Nanobody substitutions against a DUF2314 domain

The target is a DUF2314 domain-containing protein from Agrilactobacillus, possibly just one domain of it: MAYTLLNRTTLEKADHPSELQLATIDDKMTMVKLGFKAADGSLERMWVKVEAINGDQYRGKLINIPDRIEGLSEGDELNFTKDNIIAINNPQITYECKCADA

The starting nanobody, numbered sequentially rather than by an antibody scheme, is: QVQLVESGGGLVQPRGSLRLSCAASGFTRSILAISWYRQAPGKEREMVSTIYIRLGLTNYSDSVKGRFTISRDNAKNTVYLHMNSLKPEDTAVYYCNAFSEDGYPWGQGTQVTVSS

A model of the two together, with the target as the first chain:
């Protein structure tokens, strides 16, 4: 297994999307950030363009180039749940964010 | 450091065309997406179009779908907005914005005016 996806509850609360933010996710324009834990235990936080939503199940395409995860490439499709989502960006929506990364 | 510079705005008659340019510089890591936004006087800034650089996917707001086309020129690190069938409602300052690992910079804006 080349990687696992982190549950957002393993991260600091300040990095959790609010329920209001989670409700803005669509399958047209939304990007979501996921935490990828590589086999060597290292962590990469990368963005995924959401392509399909079915209840709490999401499918999307990776838009970053992974640094440490062999077998994973930009454009690859992956499945995830809302518990894996650690950040959200929809270009049609303005967010108030106190993220240090911004 | 990281910088976006818009150009190509101007005055145009209805049903005319314009091409806006967004030139990116100073980025050391990948740009994930480039978006065009616009803001008319007294209105909130609204998204016009997005290109997801590595995927090559494009999205458009409903108000411009079918009339505007976003594209990129990798050799020049530049994204274009081709605007056709322009309407007075398209009058606005147009801004580009980068979604990148180096930050989320905005350009200074370029004015597009479609005469009535």
């Amino acid at each position: 297994m080349a990687y696992t996806l982190l549950n957002r509850t393993t991260l600091e609360k300040a990095d959790h999307p609010s329920e209001l933010q989670l409700a803005t996710i669509d399958d047209k324009m939304t990007m979501v950030k996921l935490g990828f834990k590589a086999a060597d235990g290292s962590l990469e936080r990368m963005w995924v363009k959401v392509e399909a939503i079915n209840g709490d199940q999401y499918r999307g395409k990776l838009i970053n180039i992974p640094d440490r995860i062999e077998g994973l490439s930009e454009g690859d499709e992956l499945n995830f749940t809302k518990d894996n989502i650690i950040a959200i960006n929809n270009p049609q929506i303005t967010y108030e964010c106190k993220c240090a990364d911004a | 450091q990281v910088q976006l510079v818009e150009s190509g705005g101007g005055l145009v008659q209805p049903r005319g065309s314009l091409r806006l340019s967004c030139a990116a510089s100073g980025f050391t890591r990948s740009i994930l997406a480039i978006s065009w936004y616009r803001q008319a006087p007294g209105k909130e800034r609204e998204m016009v179009s997005t290109i997801y650089i590595r995927l090559g996917l494009t999205n458009y707001s409903d108000s411009v779908k079918g009339r505007f086309t976003i594209s990129r020129d990798n050799a020049k690190n530049t994204v274009y907005l081709h605007m056709n069938s322009l309407k007075p409602e398209d009058t606005a300052v147009y801004y580009c914005n980068a979604f990148s690992e180096d930050g989320y910079p905005w350009g200074q804006g370029t004015q597009v005016t479609v005469s009535s």

All structures and binding changes here are computational predictions, not experimental observations.

What does Y104→M do to the starting design? The binder's Y104, in CDR3, rests against target A102.

Prediction: The candidate is level with the start by the score and is not kept. Methionine only grazes target N89, which suggests that the original contact contributes little.

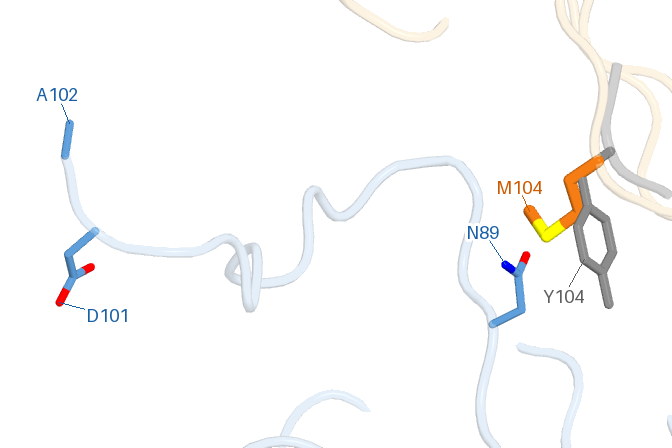
Y104→M near target N89, D101 and A102, with the old side chain gray, the new one orange and target residues blue. Only one of the repeated predictions is pictured each time, with dashes for its possible hydrogen bonds; the discussion ignores those that don't recur across predictions.

How do T50→Y and F99→G fare together? Binder T50, in CDR2, brushes target P91, while F99, in CDR3, lies against target M31, W47 and N89.

Prediction: The pair is far inferior by the score, with no reliable bound arrangement. Glycine may leave a gap or tyrosine may crowd the interface, but their effects cannot be separated.

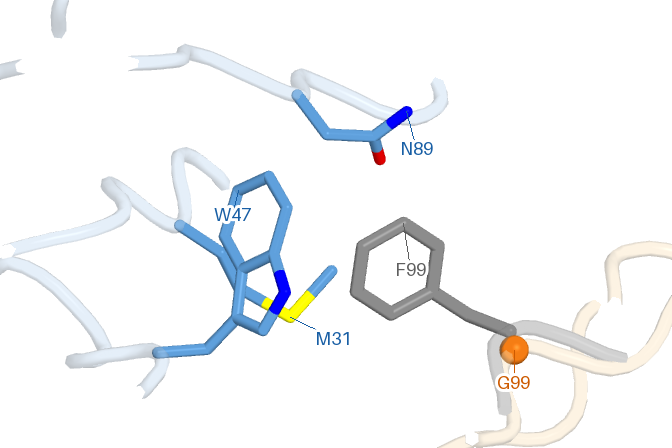
F99→G overlaid on the earlier design's pose, with target M31, W47 and N89.

What follows from L55→W? This CDR2 leucine sits against target K49 and I63.

Prediction: By the score, tryptophan is far inferior, and the complex has no dependable pose. Its double ring is probably too bulky here.

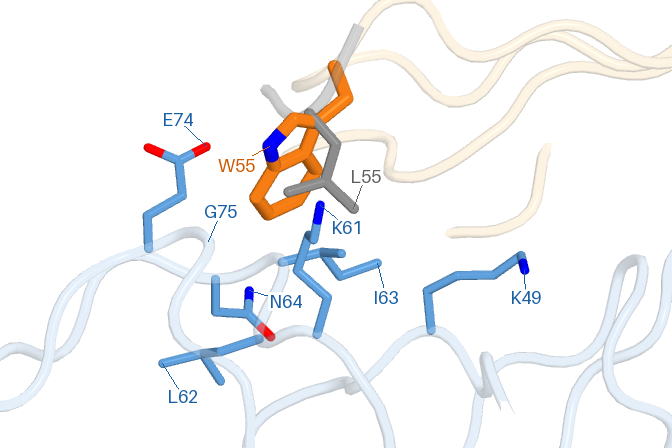
L55→W among target K49, K61, L62, I63, N64, E74 and G75.

What about L55→F with N59→E? Binder L55 touches target K49 and I63. N59, also in CDR2, hydrogen-bonds to the backbone of target K28 and contacts M29.

Prediction: This candidate is far inferior by the score and cannot be placed with confidence. Another ring at position 55 may fit badly, although the new charge at 59 could also be responsible.

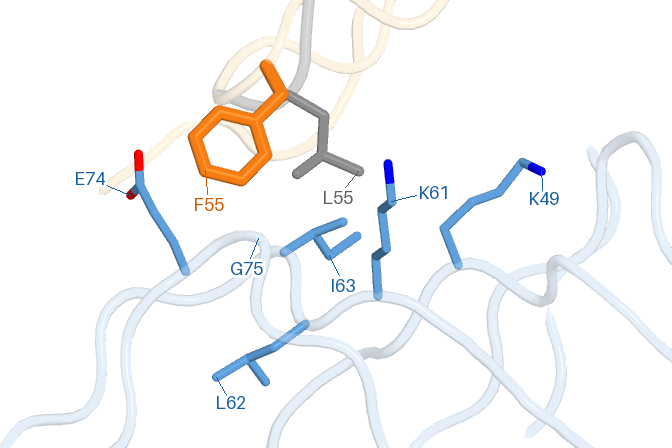
L55→F overlaid on the earlier design's pose, with target K49, K61, L62, I63, E74 and G75.

How does L55→I perform alongside E101→N? The leucine contacts target K49 and I63, and E101, in CDR3, hydrogen-bonds to target N64.

Prediction: The combination is superior by the score and becomes the current lead. Binder I55 lies against target K61 and I63, and N101 keeps the bond to N64. Binder R54 gains contact with target I63 but loses its salt bridge to E74, and Y104 leaves target A102. Isoleucine's shape or the removal of a charge may help, but neither is tested alone.

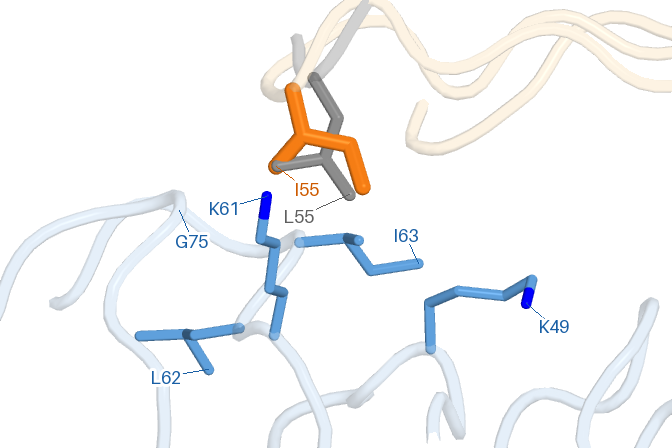
L55→I beside target K49, K61, L62, I63 and G75.

What is the effect of Y104→Q? In the current lead, the binder's tyrosine hydrogen-bonds to target N89.

Prediction: The score shows a tie, so the lead stands. Glutamine hardly reaches N89, implying that the hydrogen bond is dispensable.

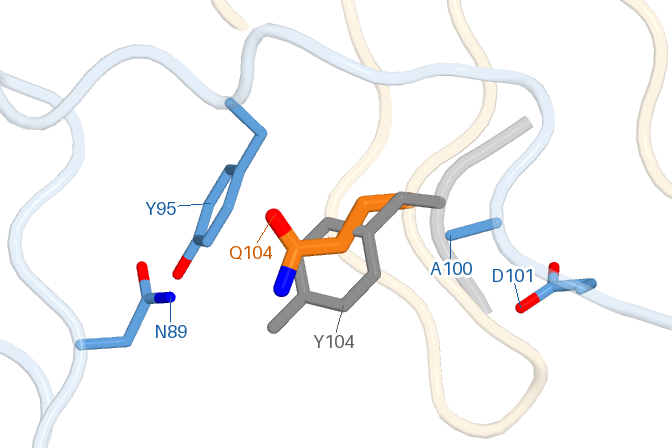
Y104→Q near target N89, Y95, A100 and D101.

Where does N59→Y leave the design? The binder's asparagine bonds to the backbone of target K28 and touches M29.

Prediction: It is comparable by the score and is not adopted. Tyrosine keeps the backbone bond and lies against target K28, M29 and K49, while binder T50 reaches M29 and I55 reaches K49. The ring seems to fit, but extra contacts need not mean stronger predicted binding.

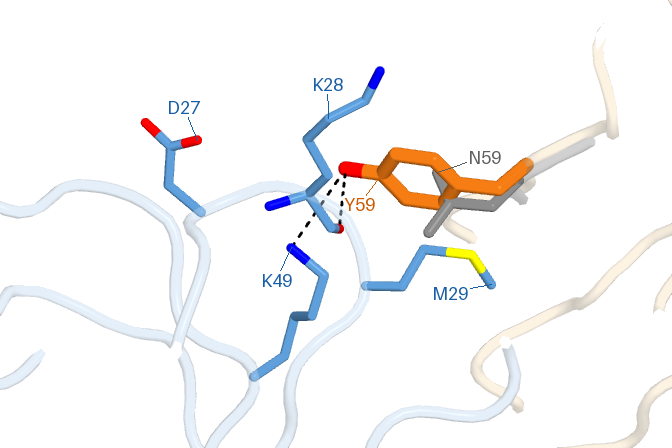
N59→Y beside target D27, K28, M29 and K49.

What does Y104→M do with I55 and N101 in place? The tyrosine being replaced hydrogen-bonds to target N89.

Prediction: Here the substitution is superior by the score and joins the lead. Methionine again only skims N89, and binder I55 picks up target K49. These contacts do not clearly explain the gain, but the contrast with the first candidate suggests that the surrounding sequence matters.

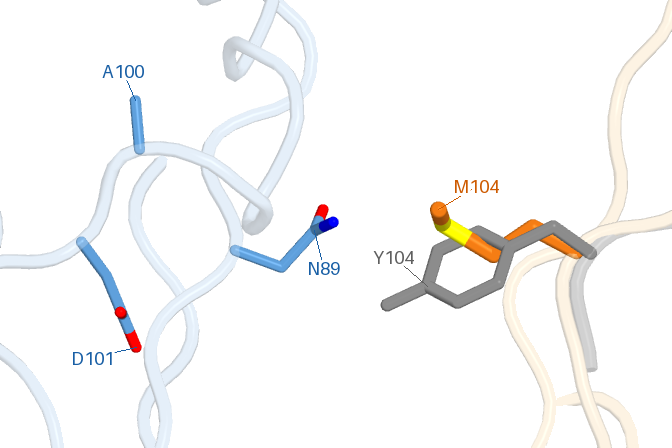
Y104→M near target N89, A100 and D101.

How does S35→G turn out? This CDR1 serine makes only glancing contact with target P91.

Prediction: Glycine is far inferior by the score, and no trustworthy pose emerges. So faint a contact cannot readily explain this. Glycine's flexibility may unsettle the binder's own structure.

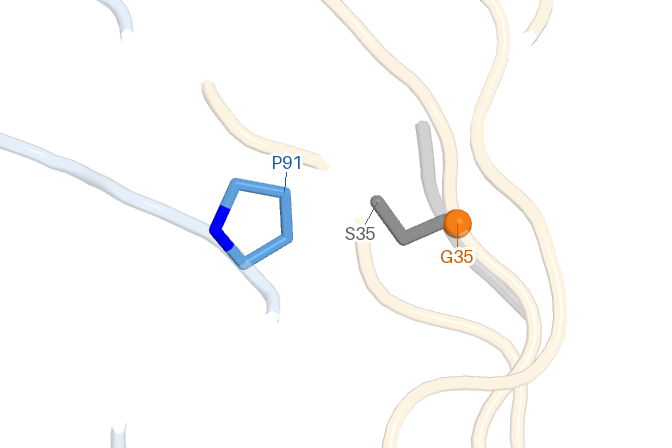
S35→G beside target P91.

What comes of S100→L? The serine, in CDR3, has no lasting contact with the target.

Prediction: The candidate is superior by the score and takes over as the current lead. Leucine merely brushes target W47, but binder N101 now hydrogen-bonds through its backbone to target K33 and W47, and also bonds to the backbone of R45. The benefit is probably indirect, arising from a better-positioned loop.

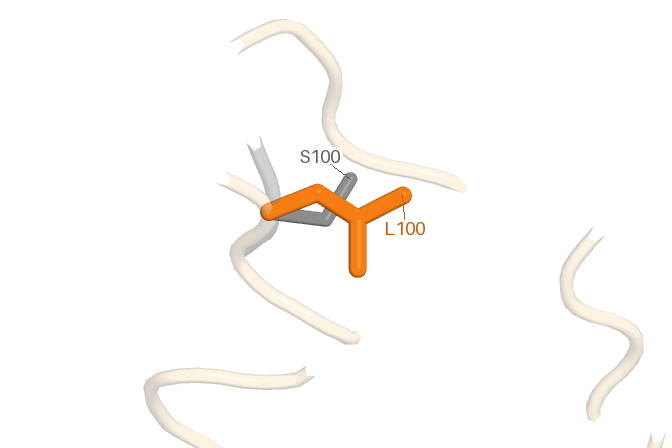
S100→L, with no target residue near enough to be drawn.

What happens with I55→D? The binder's isoleucine nestles against target K49, K61 and I63.

Prediction: By the score, aspartate is far inferior. It forms a salt bridge with target K61, but the packing disappears and binder R54 loses target I63. The charge pair apparently cannot replace nonpolar contact with I63 and the lysines' hydrocarbon stems.

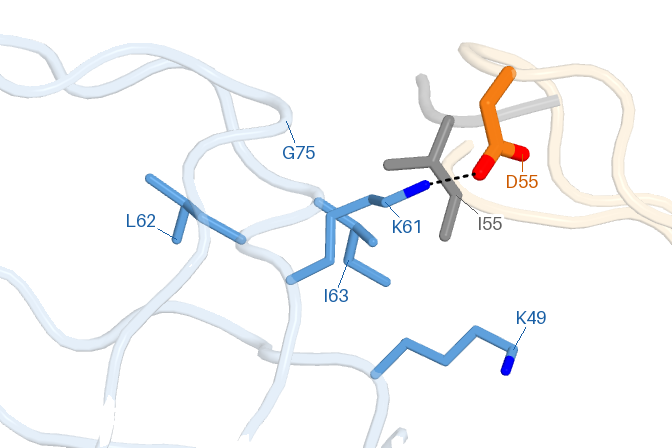
I55→D among target K49, K61, L62, I63 and G75.

How do L32→I and Y52→K act together? Binder L32, in CDR1, contacts target W47, I63 and N64. Y52, in CDR2, hydrogen-bonds to the backbone of target M29 and rests on M31 and K49.

Prediction: The two give a design that is far inferior by the score, without a credible pose. Lysine may be repelled by target K49, or isoleucine may fit poorly against W47, and either could be the cause.

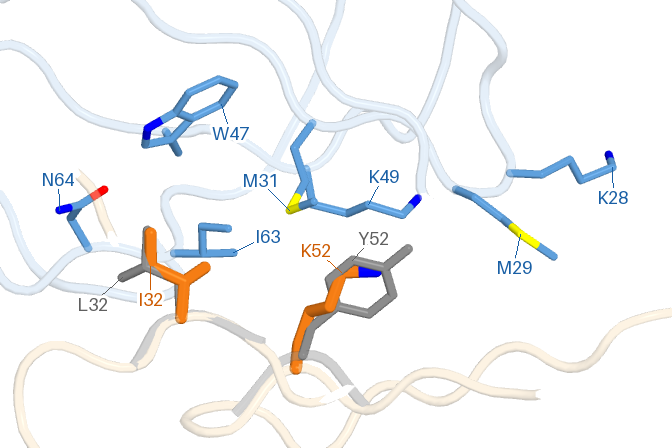
Y52→K and L32→I overlaid on the earlier design's pose, with target K28, M29, M31, W47, K49, I63 and N64.

What results from L32→V with I55→L? Binder L32 meets target W47, I63 and N64, and I55 meets K49, K61 and I63.

Prediction: This pairing is far inferior by the score, despite a new salt bridge from binder R29 to target D67. L55 keeps the same partners, whereas V32 holds only I63. The shorter valine is the likelier cause, though it is not tested separately.

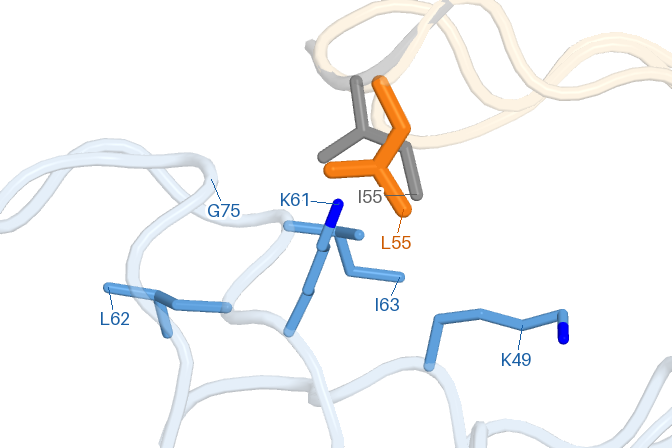
I55→L beside target K49, K61, L62, I63 and G75.

And L32→T by itself? The leucine spans target W47, I63 and N64.

Prediction: Threonine is far inferior by the score, and the binder's placement becomes uncertain. It is shorter and more polar than leucine and, like valine and isoleucine, branches next to the backbone. This patch appears to need leucine's reach and shape.

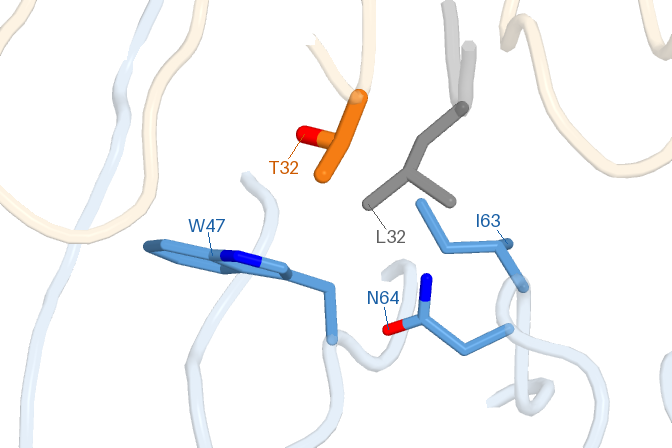
L32→T beside target W47, I63 and N64.

What does L57→E change? This CDR2 leucine leans on target K49.

Prediction: Glutamate is superior by the score and is carried forward. It forms salt bridges with target K49 and K61, and binder Y52 gains contact with M29. Pairing with both lysines probably outweighs repulsion from nearby target E51, and unlike aspartate at 55, it leaves the I55 packing intact.

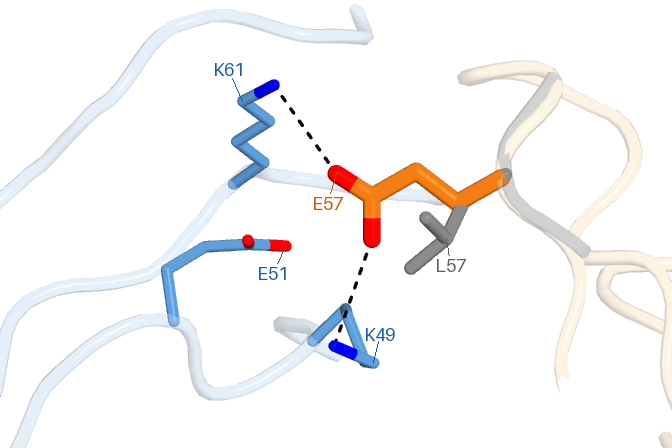
L57→E near target K49, E51 and K61.

How does M104→N compare? The binder's methionine only just touches target N89.

Prediction: The candidate is about equal by the score, and methionine stays. Asparagine has no consistent target contact, and binder N101 loses its backbone bond to target K33. Neither contact appears essential.

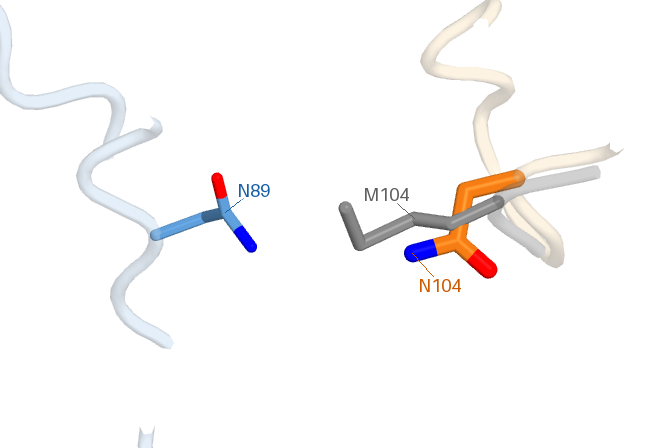
M104→N near target N89.

What is the outcome of I55→T? The isoleucine is seated against target K49, K61 and I63.

Prediction: It is inferior by the score. Threonine only grazes target L62, I63 and G75, while binder Y52 loses its packing with M29 and E57 its salt bridge to K61. A smaller, more polar side chain probably supports this stretch of CDR2 less well.

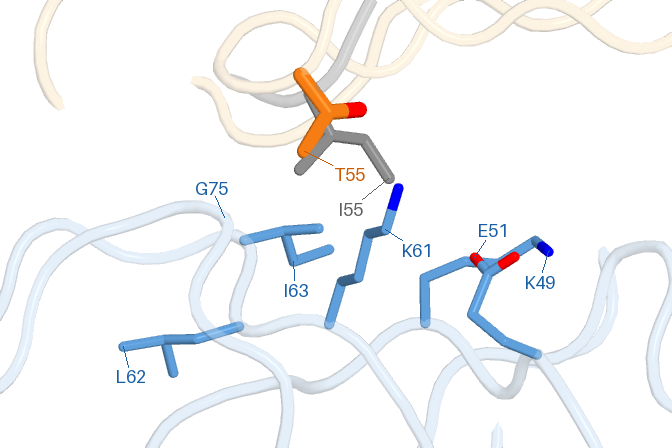
I55→T among target K49, E51, K61, L62, I63 and G75.

What does F99→R bring? The binder's phenylalanine covers target M31, W47 and N89.

Prediction: By the score it is on a par with the current lead, which is retained. Arginine keeps those contacts and adds hydrogen bonds to target N89 and the A100 backbone, plus a salt bridge to D101. Binder A33 also meets target M31, and M104 settles against N89. The long side chain may replace the ring's packing, with the new polar bonds offset by the cost of shedding water.

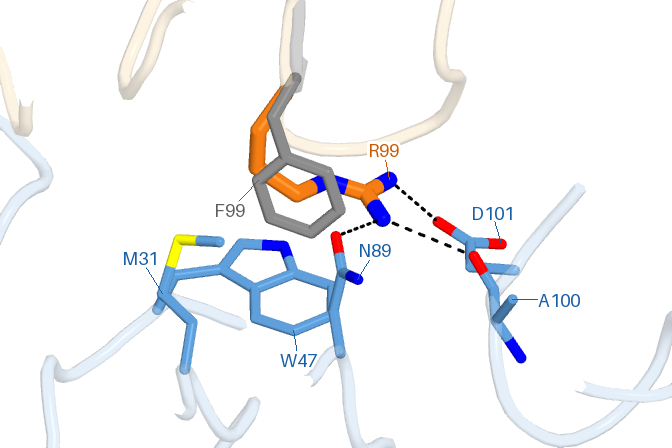
F99→R beside target M31, W47, N89, A100 and D101.

The best design overall carries L55→I, L57→E, S100→L, E101→N and Y104→M. It is far superior to the start by the score, with a confidently predicted interface: QVQLVESGGGLVQPRGSLRLSCAASGFTRSILAISWYRQAPGKEREMVSTIYIRIGETNYSDSVKGRFTISRDNAKNTVYLHMNSLKPEDTAVYYCNAFLNDGMPWGQGTQVTVSS

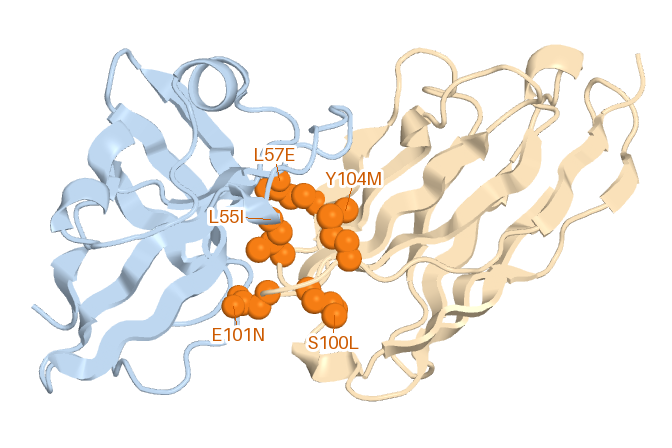
The final complex, with the target pale blue, the binder pale orange and side chains that differ from the start as orange spheres.

The predictions favor leucine at binder position 32, against target W47 and I63, and a medium-sized nonpolar residue such as isoleucine at 55, against K49, K61 and I63. They favor glutamate at 57 to pair with those lysines, and a large side chain at 99, phenylalanine or arginine, over target M31 and W47. Leucine at 100 seems to help N101 hydrogen-bond along target R45 and W47, while binder D102 pairs with K33.

Binder Y52 and N59 hold the target backbone at M29 and K28, R54 rests on target I63, I65 and E74, and framework Y37 and M47 meet target P91, though their individual contributions are not isolated. Positions 59 and 104 allow some variety. The predictions argue against threonine and probably other β-branched residues at 32, glycine at 35, and bulky rings or small polar residues at 55, even when they bring a salt bridge.